# Fitting a minibinder to the strands and loop of a VOC domain protein

The chemical problem at this site is how to cover greasy side chains while accommodating the polar groups among them. The target, a VOC domain-containing protein, presents aromatic and aliphatic residues on and around its strands, beside a loop with two prolines and a methionine. Exposed backbone, a glutamate and a lysine share the same surface.

Target sequence: MLSSAPVFSSYSVNSLNEAKTFYQQVLGLSVTESPEPMGVLQLQLTGGHNIIIYPKKNHVPATFTVLNFKVKDVEATVDALAAKGVVFEHYTGEIQTDAKGIMRGNGPVIAWFKDPAGNILSVIQE

The starting binder has 90 residues and meets the site with two strands, the loop between them and two helices.

Starting sequence: GEEEILRAQNRVKREIFLRALAIIRRRFDAYLGGRAENVRLEAIADPDHEYRLWFTLKEPISEETRARLLEIMREEGEAALREYEEYLAQ

Predicted starting complex, target first:
């Protein structure tokens, strides 16, 4: 039944080429591509988690985080990604981030950023 | 009306895609021969009738083999798109 069924998750982007560059070169993920016009990106993530990223003509990014990366050192990860041009989100008010975009406090250390299509991703302390 | 036209267009698009998928599967099998079980052709349609196609592997393949499979997918995908565009233009 479903509890043993192989799964994948998916979300859209507005440009497959821009997404490939970002996920493969900037984030350093294992990415394979199938060709347009019906092409997708396949992300092969740890733990066997598979993501299919597909182009959508009228892509509208979600207003919530679609992918969270558990990392051993959030600040080190933020510094490395920023050096590659990733722009981290900054919040004030109930959610307050520091100058690097890192939220610290009563919960896990976490920082948010976007892919080129506006999808929200995070790095979160293990 | 407009809704009926869209339903007919979507039906034609599906038929063209399914033919393209069948052709790709046959070309994959012909090229791969005894290696055909290593490669699973995957497809999905979302509710707005956009079609996506990729393959997954049990074991790694050479870059030459990968390039050939991707070429087959590109060629047949482009042919399917042209067929649909011609239908819309009539």
């Amino acid at each position: 039944m479903l509890s043993s069924a192989p799964v994948f998750s998916s979300y859209s982007v507005n440009s497959l080429n821009e997404a490939k560059t970002f996920y493969q070169q900037v984030l350093g993920l294992s990415v394979t591509e199938s060709p347009e016009p019906m092409g997708v990106l396949q992300l092969q993530l740890t733990g066997g988690h598979n993501i299919i990223i597909y182009p959508k003509k009228n892509h509208v990014p979600a207003t919530f985080t679609v992918l969270n990366f558990k990392v051993k050192d959030v600040e080190a990860t933020v510094d490395a990604l920023a050096a590659k041009g990733v722009v981290f989100e900054h919040y004030t008010g109930e959610i307050q981030t520091d100058a690097k975009g890192i939220m610290r406090g009563n919960g896990p250390v976490i920082a948010w950023f976007k892919d080129p299509a506006g999808n929200i991703l995070s790095v979160i302390q293990e | 009306g407009e809704e009926e036209i869209l339903r007919a267009q979507n039906r034609v698009k599906r038929e063209i895609f399914l033919r393209a998928l069948a052709i790709i599967r046959r070309r994959f099998d012909a090229y791969l021969g005894g290696r055909a079980e290593n490669v699973r052709l995957e497809a999905i349609a979302d509710p707005d009738h956009e079609y996506r196609l990729w393959f997954t592997l049990k074991e790694p393949i050479s870059e030459e083999t990968r390039a050939r499979l991707l070429e087959i997918m590109r060629e047949e995908g482009e042919a399917a798109l042209r067929e649909y565009e011609e239908y819309l233009a009539q």

All structures and binding outcomes here are predictions, and none has been checked by experiment. Each design is made from and compared with the baseline, meaning the best design so far.

## 1. L53V+F55D

Both swaps sit in the binder's second strand. Leu53 rests against target Met38 and uses its backbone to hydrogen-bond with Ser34 and Met38, while the backbone of Phe55 bonds to target Gln42.

Computed binding goes down sharply, and the variant has no reliable placement on the target. Backbone hydrogen bonds presumably depend on side chains holding the strand in position. Shortening the leucine or replacing an aromatic ring with a charge could upset that, but their effects cannot be separated here.

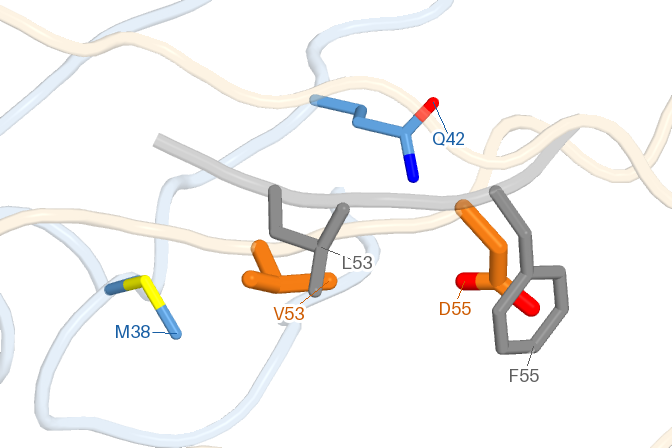
L53V+F55D is laid onto the earlier design's pose near target Met38 and Gln42, with old side chains gray, new ones orange and target residues blue. Each close-up shows one of several predicted models, with close polar atoms joined by dashes; the text counts only contacts that most of the models share.

## 2. M73N

Met73, on the binder's second helix, lies against target Pro35. This swap makes it a shorter, polar asparagine.

The result is a predicted loss. The binding arrangement becomes uncertain, so no new contacts can be assigned. An amide is probably a poorer partner for the proline ring than a long nonpolar chain.

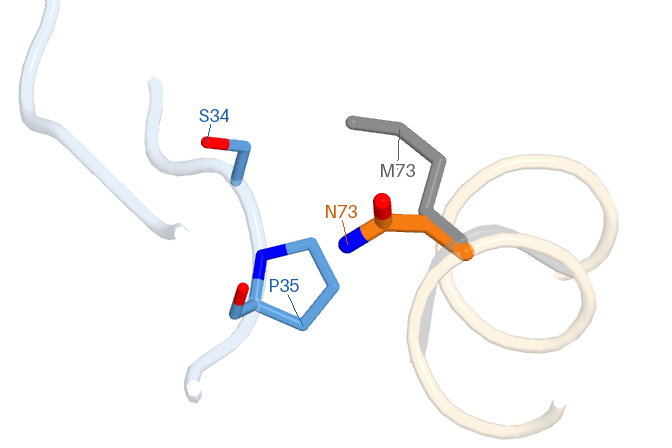
M73N is overlaid on the earlier design's pose beside target Ser34 and Pro35.

## 3. I44M

In the binder's first strand, Ile44 only grazes target Phe8. Methionine replaces it with a longer, unbranched chain.

Computed binding goes up, and I44M enters the baseline. Met44 packs against both Phe8 and Tyr54 of the target, and binder Arg52 gains a hydrogen bond to the backbone of target Gly39. The likely benefit is reach, as flexible methionine can settle against aromatic rings that isoleucine covers poorly.

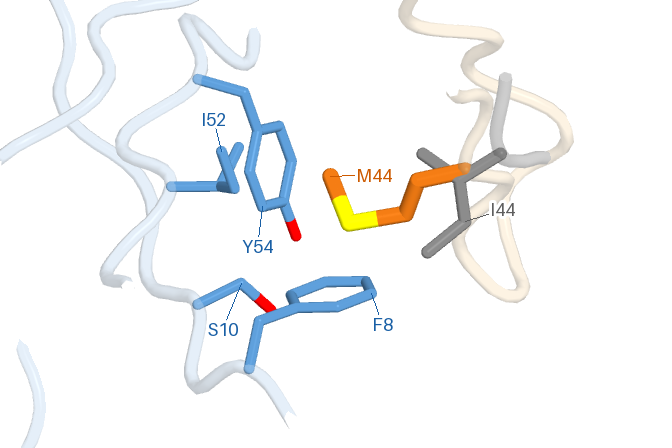
I44M is shown with target Phe8, Ser10, Ile52 and Tyr54.

## 4. G77A

Gly77, in the binder's second helix, makes only glancing contact with target Pro37 and Met38. Alanine adds a methyl group.

Computed binding stays about level, so the baseline keeps glycine. Ala77 meets both loop residues, while binder Leu70 reaches target Ser34 and binder Glu78 reaches Pro37. However, binder Arg52 loses its salt bridge to target Glu36 and its hydrogen bonds to the Pro37 and Gly39 backbone. The added packing and lost polar contacts may cancel.

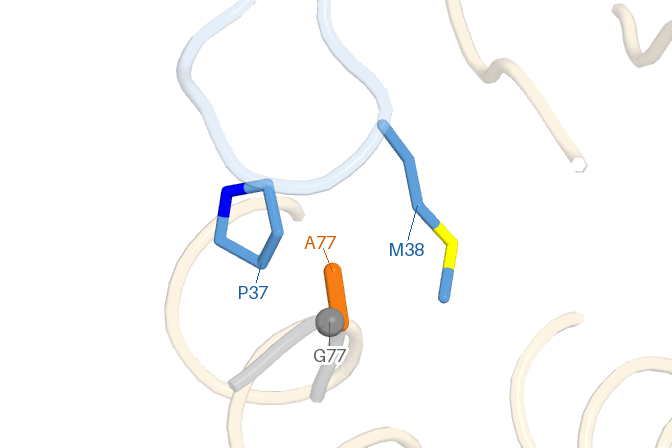
G77A appears beside target Pro37 and Met38.

## 5. M73W

Binder Met73, the helix residue against target Pro35, now becomes tryptophan.

A large predicted loss follows, with no dependable bound arrangement. The rigid indole may be too bulky for this space. Taken with the asparagine result, this suggests that the position needs both nonpolar character and a suitable shape.

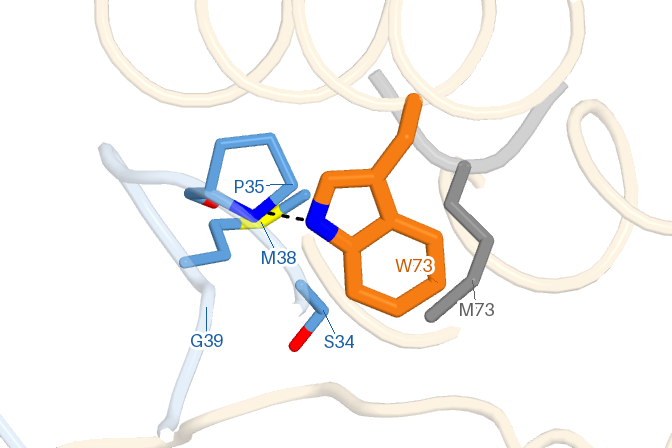
M73W is shown with target Ser34, Pro35, Met38 and Gly39.

## 6. D46E

Asp46, on the binder's first strand, touches target Tyr54 and forms a salt bridge with target Lys56. Glutamate keeps the charge and adds one methylene.

Computed binding drops steeply. Glu46 still touches Tyr54, but the salt bridge is gone, and binder Arg52 loses its links to target Glu36, the Pro37 backbone and Met38. The longer chain probably misplaces the carboxylate and disturbs its neighbours, a reminder that charge pairing depends on geometry.

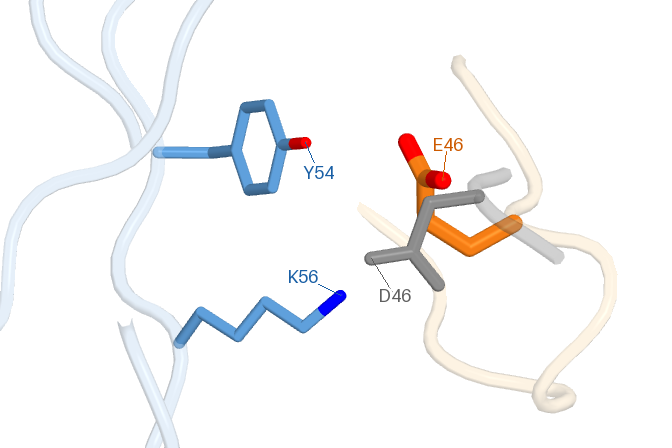
D46E is drawn next to target Tyr54 and Lys56.

## 7. L81A

Leu81, on the binder's second helix, leans on target Pro37. The swap trims it to alanine.

There is little change in computed binding, and leucine stays in the baseline. Ala81 hardly reaches Pro37, which suggests that this particular contact contributes little.

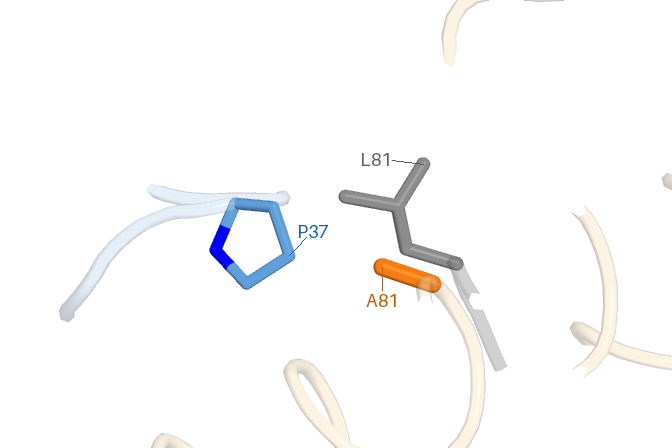
L81A is shown with target Pro37.

## 8. G77W

Binder Gly77, just brushing target Pro37 and Met38, is exchanged for the largest side chain.

The predicted loss is large. Trp77 contacts both residues, and binder Met73, Arg74 and Glu78 add contacts to the same loop. Yet Phe17, on the binder's first helix, loses Met38, and binder Arg52 loses its bonds to Glu36 and the Pro37 backbone. The ring probably wedges the target loop out of its earlier fit, a cost the new contacts do not repay.

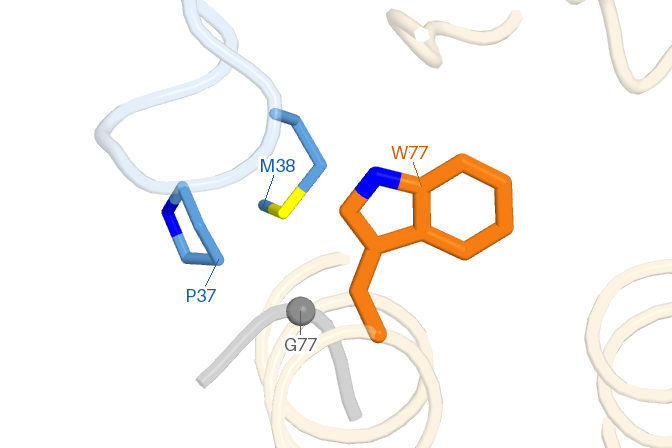
G77W appears with target Pro37 and Met38.

## 9. R52F

Arg52, in the binder's second strand, forms a salt bridge with target Glu36 and hydrogen-bonds to the backbone of Pro37, Gly39 and Pro55. It also lies against Met38, Val40, Tyr54 and Pro55. Phenylalanine puts a neutral ring in its place.

This brings a predicted gain, and R52F joins I44M in the baseline. Phe52 keeps the same packing partners without any of those polar bonds. The patch is largely hydrophobic, so a ring likely fills it well while avoiding the cost of stripping water from a charged group.

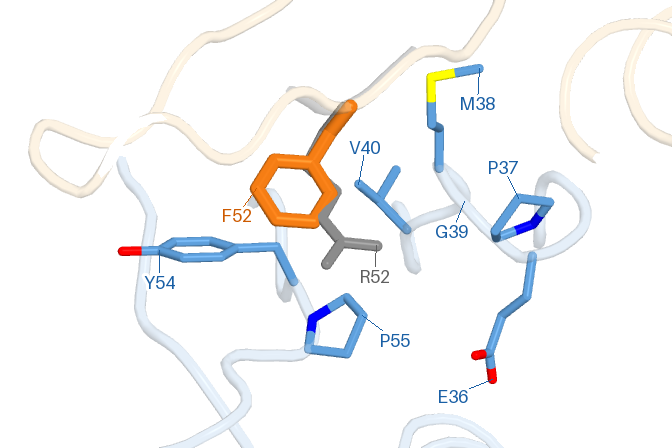
R52F is shown among target Glu36, Pro37, Met38, Gly39, Val40, Tyr54 and Pro55.

## 10. G77A

Alanine again replaces binder Gly77 at the edge of target Pro37 and Met38, this time with Phe52 present.

Computed binding is essentially unchanged, and the swap is not kept. Ala77 packs against both residues and binder Glu78 meets Pro37. Meanwhile, binder Asp46 loses a hydrogen bond to target Tyr54, and binder Met73 leaves Pro35. In both backgrounds, the methyl seems to trade one set of contacts for another.

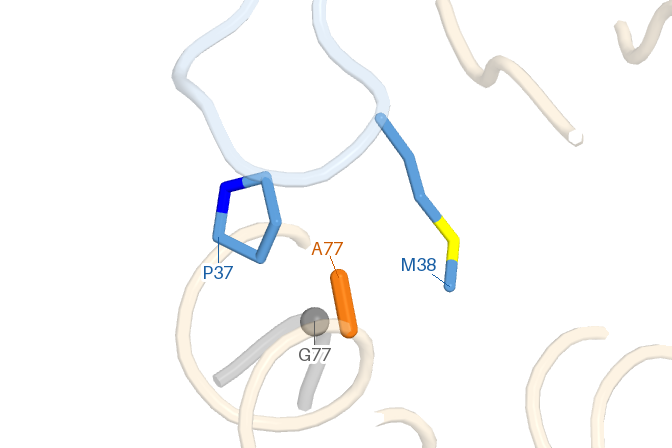
G77A is drawn against target Pro37 and Met38.

## 11. R40S+E78L

Arg40, on the binder's first strand, has no consistent contact with the target. Glu78, on its second helix, only skims target Pro37.

The pair yields neither a predicted gain nor a loss, leaving the baseline as it is. Ser40 also lacks a lasting contact, while Leu78 now sits against Pro37. As with L81A, coverage of this proline appears to matter little, although the two swaps could offset each other.

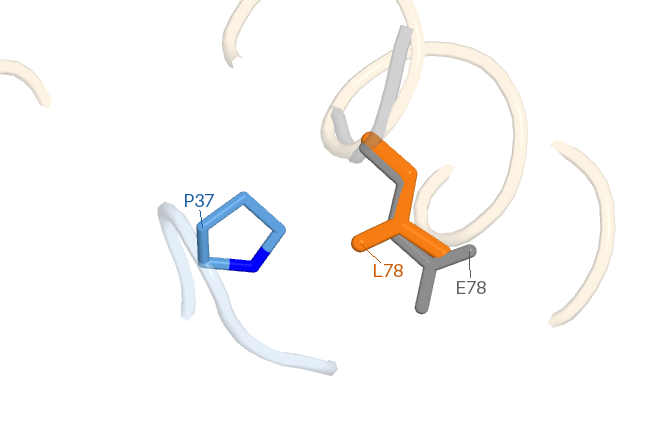
E78L is shown beside target Pro37.

## 12. M44I

Binder Met44, which spans target Phe8 and Tyr54, returns to the original isoleucine.

Computed binding holds roughly steady, and the baseline retains methionine. Ile44 contacts Phe8 but not Tyr54. Binder Asp46 and Glu50 now pack against target Lys56, and Glu50 hydrogen-bonds to the backbone of target Lys57. These additions may compensate, or Phe52 may make the longer reach less useful. Methionine's earlier advantage seems to depend on its surroundings.

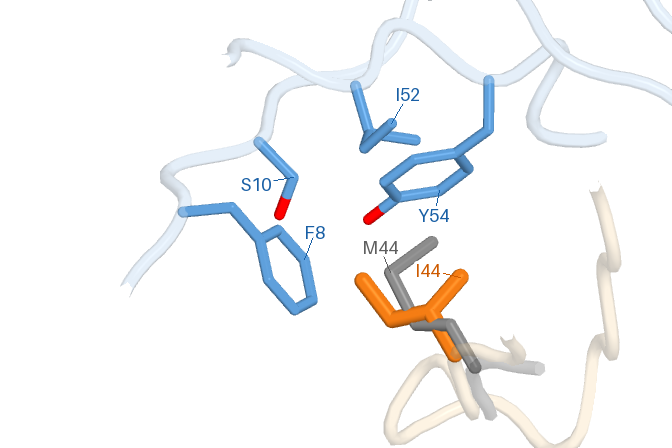
M44I appears with target Phe8, Ser10, Ile52 and Tyr54.

## 13. L53S

Binder Leu53 changes alone to small, polar serine. Its side chain contacts target Met38, and its backbone bonds to Ser34 and Met38.

Computed binding falls a long way, and no convincing docked arrangement emerges. Serine has the same backbone groups, so the leucine side chain probably supports the pairing by covering Met38, steadying the binder's strand, or both. This also fits design 1, without clearing F55D.

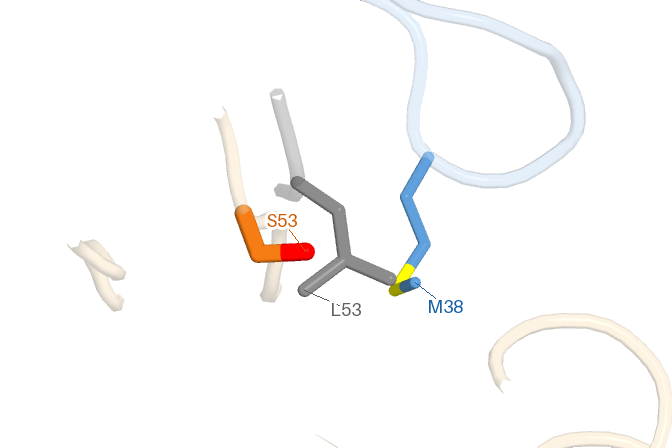
L53S is shown with target Met38.

## 14. F52L+G77L

Leucine replaces two binder residues: Phe52, which covers target Met38, Val40, Tyr54 and Pro55, and Gly77, which lightly touches Pro37 and Met38.

Together they give a large predicted loss. Leu52 misses Pro55, and Leu77 presses on Met38. Binder Leu53, Arg74 and Leu81 lose their packing against target Met38, Pro35 and Pro37, respectively, though new contacts form with target Ser10 and Lys56. Crowding at position 77 would echo G77W, but removing the ring at 52 may also contribute.

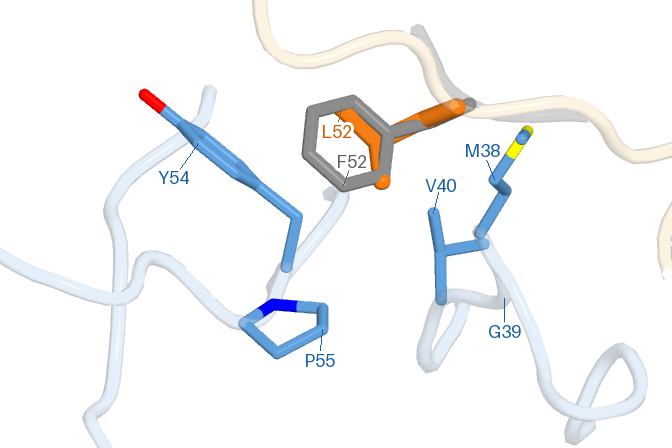
F52L is drawn with target Met38, Gly39, Val40, Tyr54 and Pro55.

## 15. P47D+L70N

Pro47, in the loop between the binder's strands, makes no persistent target contact. Leu70, on the second helix, rests on target Pro35.

Computed binding rises, and both swaps pass into the baseline. Asp47 joins binder Asp46 and Asp48 in forming salt bridges with target Lys56. Asn70 still touches Pro35, and Asp46 loses its hydrogen bond to target Tyr54. Extra negative charge around the lysine is a plausible cause, but neither swap is tested alone.

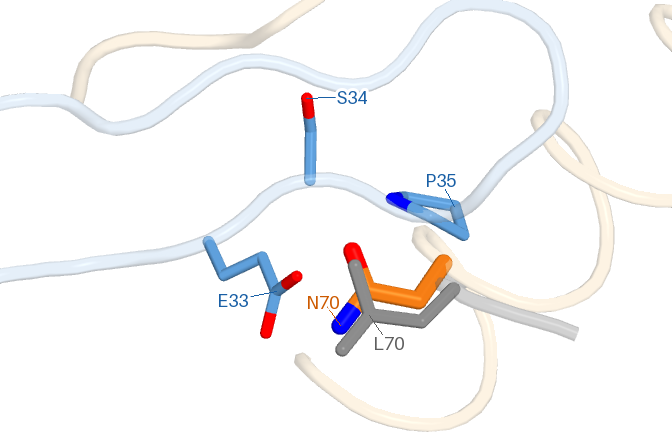
L70N is shown near target Glu33, Ser34 and Pro35.

## 16. R74K

Arg74, on the binder's second helix, lies along target Pro35. Lysine keeps the positive charge with a smaller end group.

Computed binding hardly moves, so arginine stays. Lys74 also contacts Pro35, probably because either residue's hydrocarbon stem can serve.

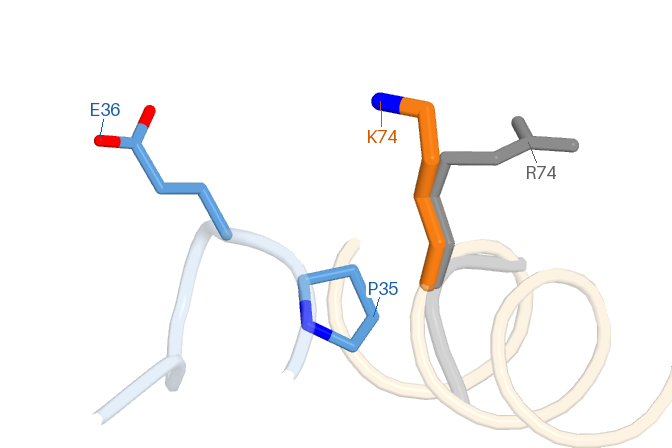
R74K appears beside target Pro35 and Glu36.

## What this target wants from a binder

The best design overall is design 15, which carries I44M+P47D+R52F+L70N. It shows a large predicted gain over the start and has a confidently modelled interface.

Final sequence: GEEEILRAQNRVKREIFLRALAIIRRRFDAYLGGRAENVRLEAMADDDHEYFLWFTLKEPISEETRARLNEIMREEGEAALREYEEYLAQ

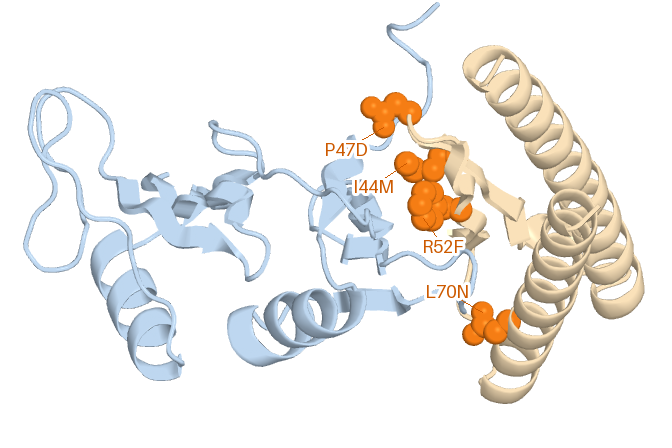
The whole final complex is shown with the target pale blue, the binder pale orange and the side chains that differ from the start as orange spheres.

The predictions favor a hydrophobic second strand at the centre of the interface. Binder Phe52 covers target Met38, Val40, Tyr54 and Pro55, and does better there than arginine. Leu53 combines backbone pairing with packing on Met38. Trp54, never varied, covers target Phe8, Val40, Gln42 and Ile52, while the Phe55 backbone bonds to Gln42. On the neighbouring strand, methionine at 44 reaches the target's aromatic rings, though isoleucine does about as well once Phe52 is present.

Around target Lys56, the favored design places aspartates at binder positions 46 to 48, with the caveat that Asp47 arrives together with Asn70. Against the target's proline-bearing loop, the predictions prefer methionine at 73 and glycine or alanine at 77, with the unvaried Phe17 also touching Met38. Positions 70, 74, 78 and 81 tolerate the swaps tried.

The changes to avoid, by these predictions, are serine at 53, the L53V+F55D pair, glutamate at 46, asparagine or tryptophan at 73, and bulk at 77, even when that bulk adds contacts.